# Substitutions in a minibinder against a class I cytochrome c

The target was a class I cytochrome c from Saprospiraceae.

Target sequence: MRPIFLLSFLLLGLFACEQPNAYGDGAMLYEKHCANCHGDQGEGLEELIPPLAQADALMQAGTAAACWVRYGLHGPILVNGQEFDNEMPENKALSAVEITNVLNYVRNSWGNKGEFLQLDQVQEQLLNCQK

Starting binder sequence: SEEEILRLVDRAQDFFLPQVPGDDEEGEDDDEIEAAAEAVIDLAERSPKATPRLVFKAQVRFVKRLLRRGRLSRALVRRLFRLFRRRLRAFMRR

Predicted starting complex, target first:
């Protein structure tokens, strides 16, 4: 009777530690590039800057919001029934990966519940932005 | 009025100064922080719906964000509020 095989060499993987959460890079990008205008809670600012929190225009846009981030937003937009006619500045320094990450963060923050945008969908959208 | 808005700015500065460390040393990134404040002010002033009170609210929110993130010093508060007074004066005189 020799029943003992101890196989206890589980190396805890050197897989890079999982990021703190799927939205971690998006949160840092939001704080750096967006929060000065849209606020830490996506609340916007009165009639000057539209909200992102529970914002119908953001959630209905899907990947089209990537165009707003890259090239800015010009002309009036309705958000939750209120018109905003301030220009959103362009941000051409953000890559398609960074735009995807920040959009997935805002689309799933502050009560928003949006499907994740895929990088290839955002990349395709960015080739076809209207100016 | 212009005097009322500038009194609000002074009262806001007095509100923030006691809440930050007593150090008067400049931080290494204060130039970048001031540039970010100017960008927020520029965007707020460009709105067709801008008022001095709304521009002031954008300024106060910017400082509140820095306070929450522990990025204020007393020197930076004084620097930012000099900028805010200058920009509000210029806006109200347009």
């Amino acid at each position: 009777m020799r029943p003992i095989f101890l196989l206890s060499f589980l190396l805890l993987g050197l897989f890079a530690c999982e990021q703190p959460n799927a939205y971690g890079d998006g949160a840092m990008l939001y704080e750096k590039h967006c929060a000065n205008c849209h606020g830490d809670q996506g609340e916007g600012l009165e009639e000057l800057i539209p909200p992102l929190a529970q914002a119908d225009a953001l959630m209905q846009a899907g990947t089209a919001a990537a165009c707003w981030v890259r090239y800015g937003l010009h002309g009036p937009i309705l958000v939750n029934g209120q018109e905003f006619d301030n220009e959103m500045p362009e941000n051409k320094a953000l890559s398609a990966v960074e735009i995807t990450n920040v959009l997935n963060y805002v689309r799933n923050s502050w009560g928003n519940k949006g499907e994740f945008l895929q990088l290839d969908q955002v990349q395709e959208q960015l080739l076809n932005c209207q100016k | 009025s212009e005097e009322e808005i500038l009194r609000l700015v002074d009262r806001a500065q007095d509100f923030f100064l006691p809440q930050v460390p007593g150090d008067d040393e400049e931080g290494e990134d204060d130039d970048e922080i001031e540039a970010a404040a100017e960008a927020v002010i520029d965007l707020a002033e460009r709105s067709p719906k801008a008022t001095p009170r709304l521009v002031f609210k954008a300024q106060v929110r910017f400082v509140k964000r820095l306070l929450r993130r522990g990025r204020l010093s007393r020197a930076l508060v004084r620097r930012l509020f000099r900028l805010f007074r200058r920009r509000l004066r210029a806006f109200m005189r347009r």

All structures and binding outcomes here were computed predictions, not experimental measurements.

## Binder helix 3 and the end of helix 2

The predicted effect of the binder substitution R69K was to leave binding about the same, and the starting design remained the incumbent. In helix 3, R69 lay against target E31 and formed salt bridges with target E31 and D40. Lysine kept the interactions with E31 and lost the bridge to D40, which therefore seemed dispensable.

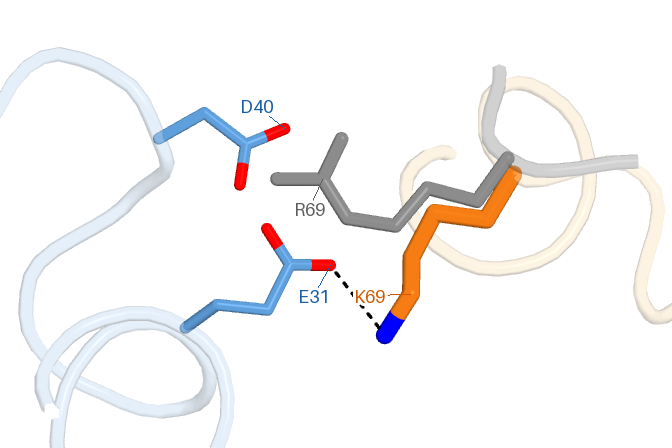
R69K is shown with the old side chain in gray, the new one in orange, and target E31 and D40 in blue. Throughout, dashed lines are the polar contacts of just the one model drawn; the text counts only contacts that most of the models share.

The R46E candidate was expected to bind more weakly than the incumbent. At this helix 2 position, arginine and glutamate alike only grazed target N86, but the candidate also lost the contact between binder P48 and target D85. A negative charge may have been unwelcome near the acidic target residues D85 and E87.

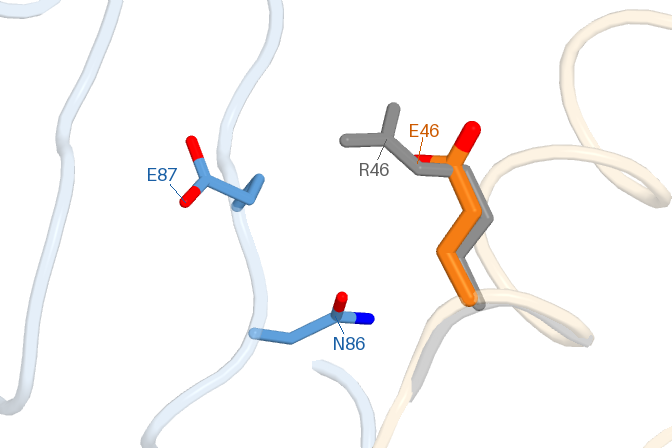
R46E is shown with target N86 and E87.

Under R69L, the predicted interface became much weaker. With leucine in place of the arginine that had paired with target E31 and D40, the binder could not be placed reliably on the target. Since lysine had been tolerated, the position appeared to need a positive charge, though not necessarily an arginine.

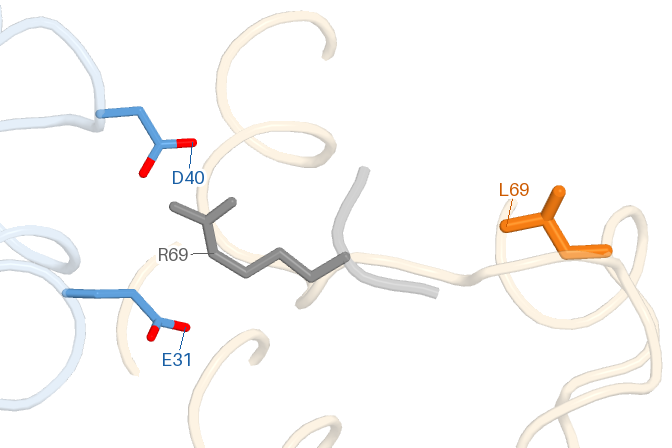
R69L is laid onto the earlier design's pose, beside target E31 and D40.

The computed effect of L54A was a large loss of binding. L54, in helix 3, had rested against target E46, E47 and L48, and the alanine candidate had no dependable binding mode. A methyl group was probably too short to cover this stretch of target loop.

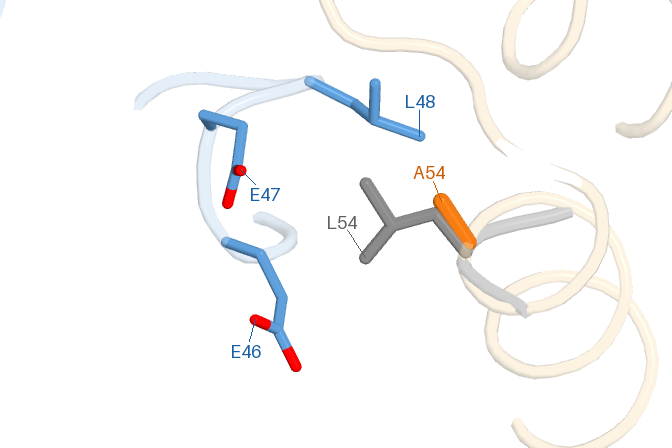
L54A is laid onto the earlier design's pose, beside target E46, E47 and L48.

One would have expected the R65F candidate to bind far less tightly than the incumbent. From helix 3, R65 had contacted target A35, N36 and D40, with a hydrogen bond to N36 and a salt bridge to D40. The candidate's position on the target was uncertain. Phenylalanine could supply neither polar interaction, and its broad, rigid ring may have fitted poorly where a flexible chain had lain.

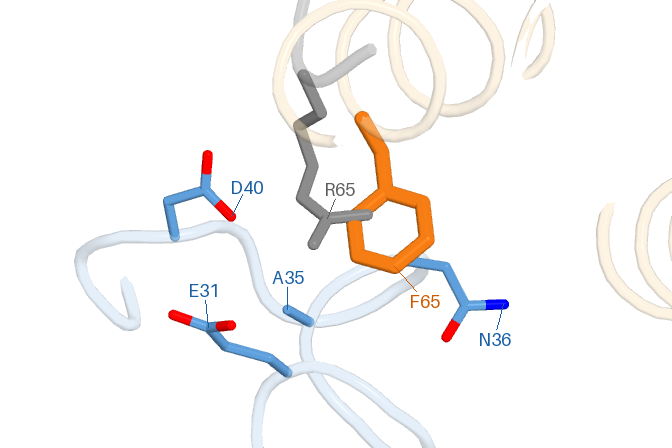
R65F is shown with target E31, A35, N36 and D40.

## The target loop from G39 to I49 and its surroundings

Under A44V, the modelled interface became stronger, and this candidate became the incumbent. In helix 2, A44 had scarcely reached target L48, whereas valine sat against it. The added hydrophobic contact plausibly outweighed the accompanying loss of contact between binder P48 and target D85.

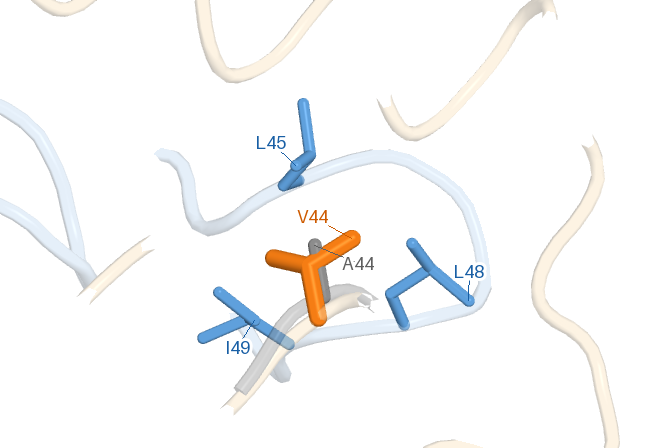
A44V is shown with target L45, L48 and I49.

Made on the new incumbent, R61E was predicted to give much weaker binding. R61, in helix 3, had donated hydrogen bonds to the backbone of target C37 and G44 and formed a salt bridge with target E43. No reliable arrangement of the complex emerged with glutamate, which cannot ordinarily donate to backbone carbonyls and probably repelled E43.

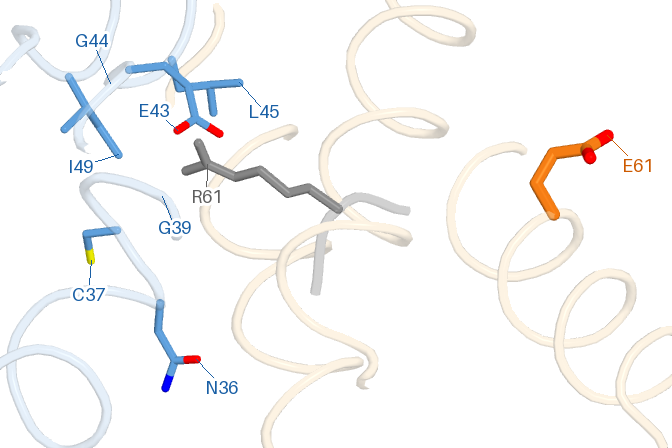
R61E is laid onto the earlier design's pose, among target residues including C37, E43 and G44.

The K49I candidate was expected to bind far more weakly than the incumbent. K49, in the loop between binder helices 2 and 3, had run alongside target E47 and hydrogen-bonded to the backbone of target E83. With isoleucine, the binder's placement became uncertain. The shorter, branched side chain lacked an amino group, suggesting that lysine's reach and polar tip mattered.

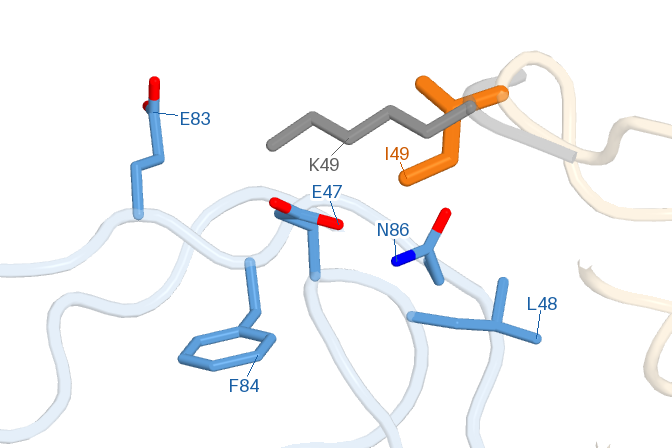
K49I is shown with target E47, L48, E83, F84 and N86.

Under A36L, the computed interface weakened. Both alanine and leucine made only marginal contact with target N36 from helix 2, so the extra bulk gained no packing. Elsewhere, binder R69 lost its salt bridge to target D40. R69K had shed that bridge without evident cost, however, so the contacts did not fully explain the result.

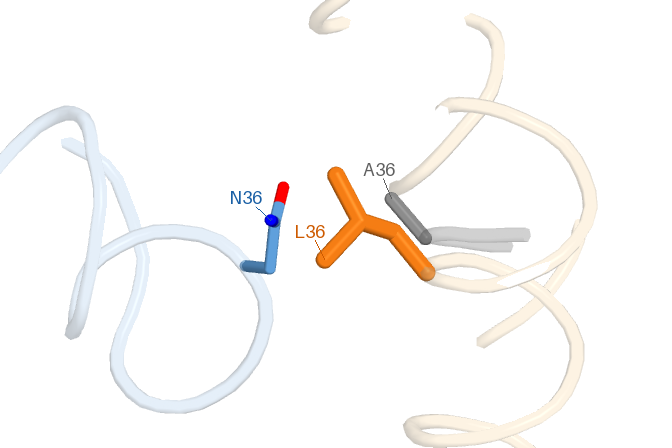
A36L is shown with target N36.

The predicted effect of L43V was stronger binding, and it was carried forward with A44V in a new incumbent. In helix 2, L43 had contacted target I49 and P89. Valine kept P89, exchanged I49 for target C37, and made a backbone hydrogen bond to target N86, a bond present in the starting design but absent after A44V. The smaller side chain may have let the helix settle more comfortably against the target.

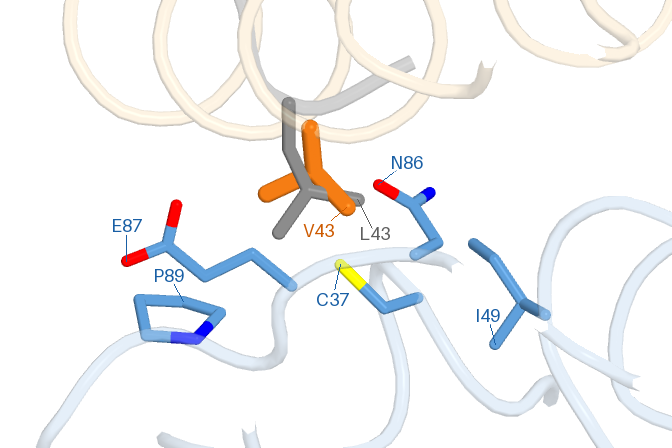
L43V is shown with target C37, I49, N86, E87 and P89.

## Binder helix 2 and the following loop

The R46M candidate was expected to bind about as tightly as the incumbent and was not retained. In this incumbent, binder R46 formed a salt bridge with target E87, whereas methionine only brushed target N86 and E87. Binder S47 gained a backbone hydrogen bond to target N86, which may have compensated. Taken with R46E, this suggested that losing the positive charge was easier to tolerate than reversing it.

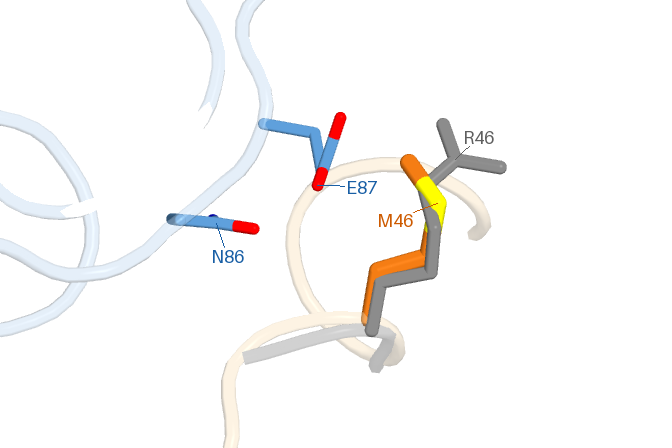
R46M is shown with target N86 and E87.

Under S47M, the predicted interface became far weaker. Serine in the binder loop had contacted target N86, and methionine reached target L48 and I49 as well. However, binder V44 lost its contact with L48, and the hydrogen bonds from binder V43 to target N86 and from binder K49 to target E83 disappeared. The larger residue seemed to gain its contacts by displacing those of its neighbours.

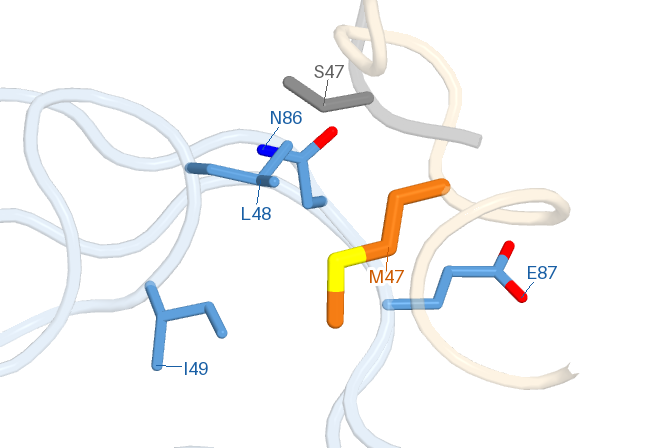
S47M is shown with target L48, I49, N86 and E87.

The expected effect of V40L was little change in binding, so the incumbent stood. In helix 2, valine had leaned on target N36, while leucine met target C37 instead. One aliphatic contact apparently replaced another of similar value.

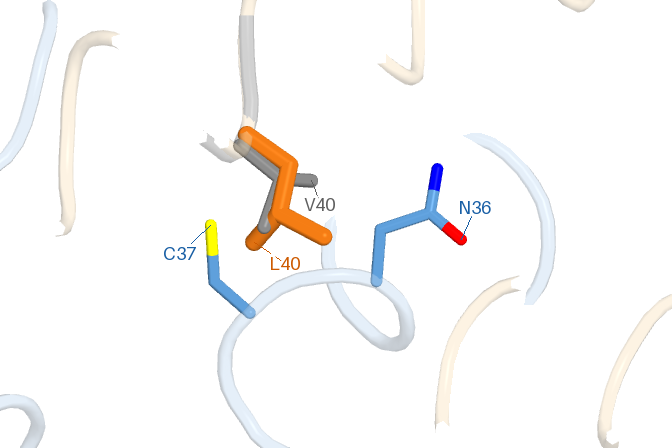
V40L is shown with target N36 and C37.

One would have expected the S47D candidate to bind less tightly than the incumbent. Aspartate kept serine's contact with target N86 and added target L48. Binder K49 also met L48 but lost its hydrogen bond to the backbone of target E83, and binder V44 no longer rested on L48. These losses echoed S47M, suggesting that the loop position had little room for a larger residue, whether charged or nonpolar.

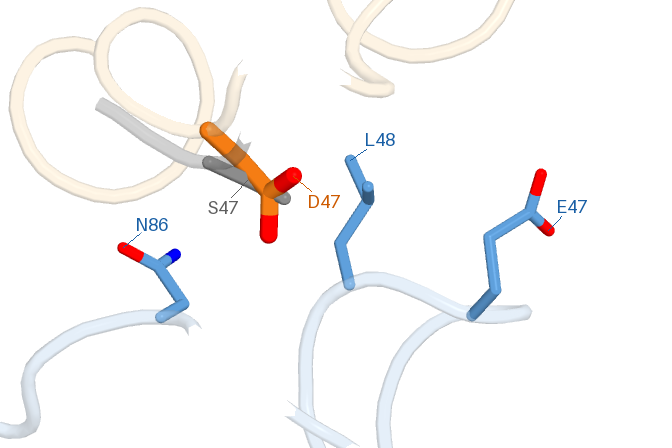
S47D is shown with target E47, L48 and N86.

## The surface around target N36 and C37

Under R65L, the modelled interface was about as strong as before, and the incumbent was kept. Leucine still contacted target N36 and D40, but gave up arginine's hydrogen bond, its salt bridge and its contact with target A35. Binder R69 gained a hydrogen bond to N36, perhaps in compensation, while binder K57 lost contact with target L45. Charge thus appeared inessential here, making shape the likelier problem with R65F, although that candidate had been built on the starting design.

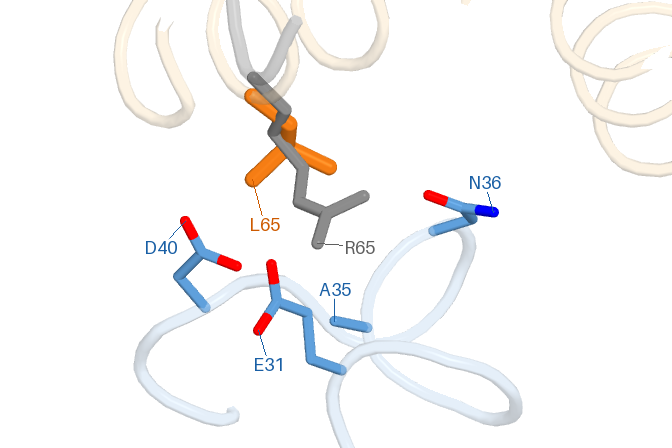
R65L is shown with target E31, A35, N36 and D40.

The predicted effect of R61H was a sharp fall in binding. Histidine lay against target L45 but reproduced neither arginine's hydrogen bonds to the backbone of target C37 and G44 nor its salt bridge to target E43. Binder K57 also lost its contact with L45. Together with R61E, this pointed to a need for arginine's combination of length, charge and hydrogen-bond donors.

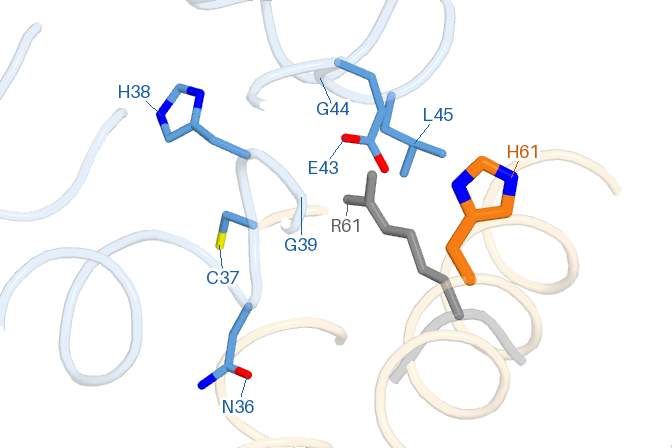
R61H is shown among target residues including C37, E43, G44 and L45.

The V40D candidate was expected to bind much more weakly than the incumbent. Binder V40 had contacted target N36, and with aspartate no trustworthy placement was found. Since leucine had been tolerated, the probable cost was burying a carboxylate against an already acidic target surface.

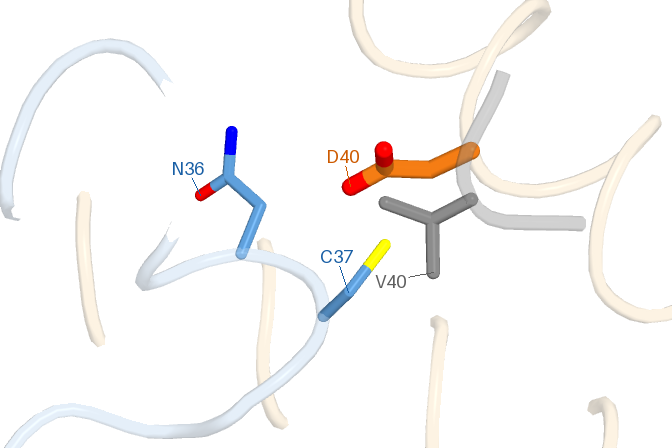
V40D is shown with target N36 and C37.

Under V43M, the computed interface became much weaker. Methionine kept valine's contacts with target C37 and P89 and the backbone hydrogen bond to target N86, and it added target I49. The contacts did not explain the decline. Crowding was one possibility, as leucine had also reached I49 and fared worse than valine.

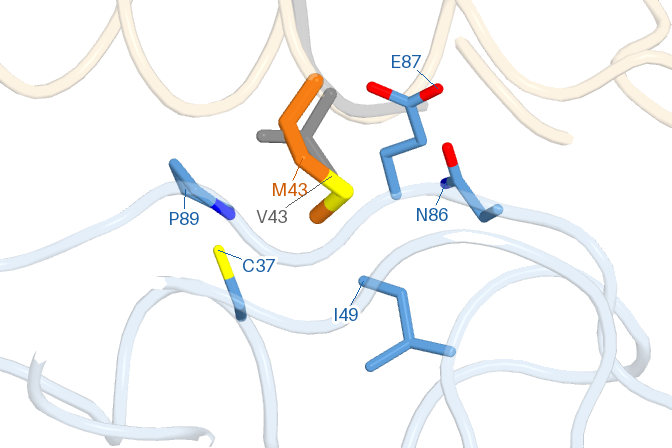
V43M is shown with target C37, I49, N86, E87 and P89.

The predicted effect of F62T was weaker binding. In helix 3, F62 had lain against target N36, whereas threonine made no persistent contact with the target. Binder K57 also lost contact with target L45. The small polar side chain probably left unfilled the space that the ring had occupied.

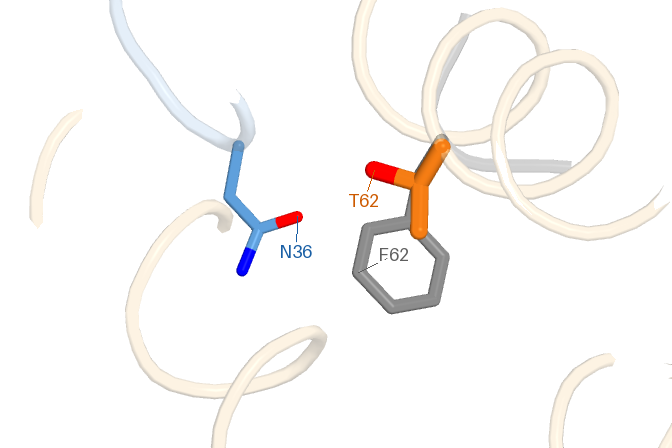
F62T is shown with target N36.

## The interface as a whole

The best design carried A44V and L43V and was predicted to bind far more strongly than the starting design, with a confidently modelled interface.

Final binder sequence: SEEEILRLVDRAQDFFLPQVPGDDEEGEDDDEIEAAAEAVIDVVERSPKATPRLVFKAQVRFVKRLLRRGRLSRALVRRLFRLFRRRLRAFMRR

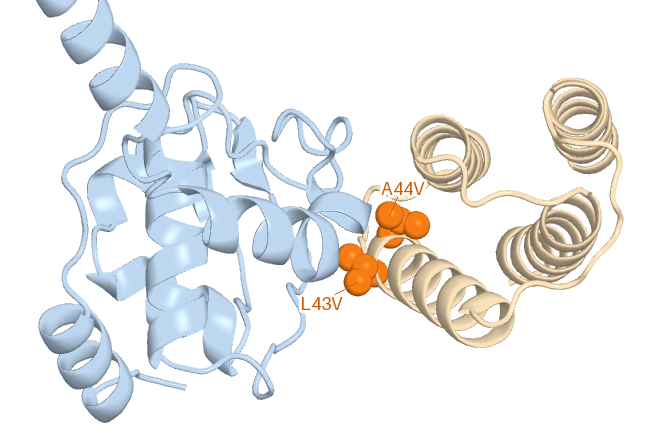
The whole final complex is shown with the target in pale blue, the binder in pale orange, and the side chains that differ from the start as orange spheres.

The predictions favored a binder that met the target's acidic residues and exposed backbone with long, positively charged side chains. They preferred arginine at binder position 61, facing target C37, E43 and G44, lysine at 49, reaching the backbone of target E83, and either residue at 69, facing target E31. Binder K57 and R68 formed salt bridges with target E46 and D40, respectively, but were never varied. Charge seemed less important at binder position 65, which accepted leucine, and at 46, which accepted methionine.

For the nonpolar contacts, the predictions favored side chains of well-matched size. These were valine at binder position 43 against target C37 and P89, valine at 44 and leucine at 54 against target L48, valine or leucine at 40 near target N36 and C37, and phenylalanine at 62 against target N36. A small serine suited binder position 47.

On the binder, the predictions disfavored acidic residues at 40, 46, 47 and 61, histidine at 61, aliphatic replacements at 49 and 69, and smaller side chains at 54 and 62. They also disfavored phenylalanine at 65 and added bulk at 36, 43 and 47, even where the larger residue touched more of the target.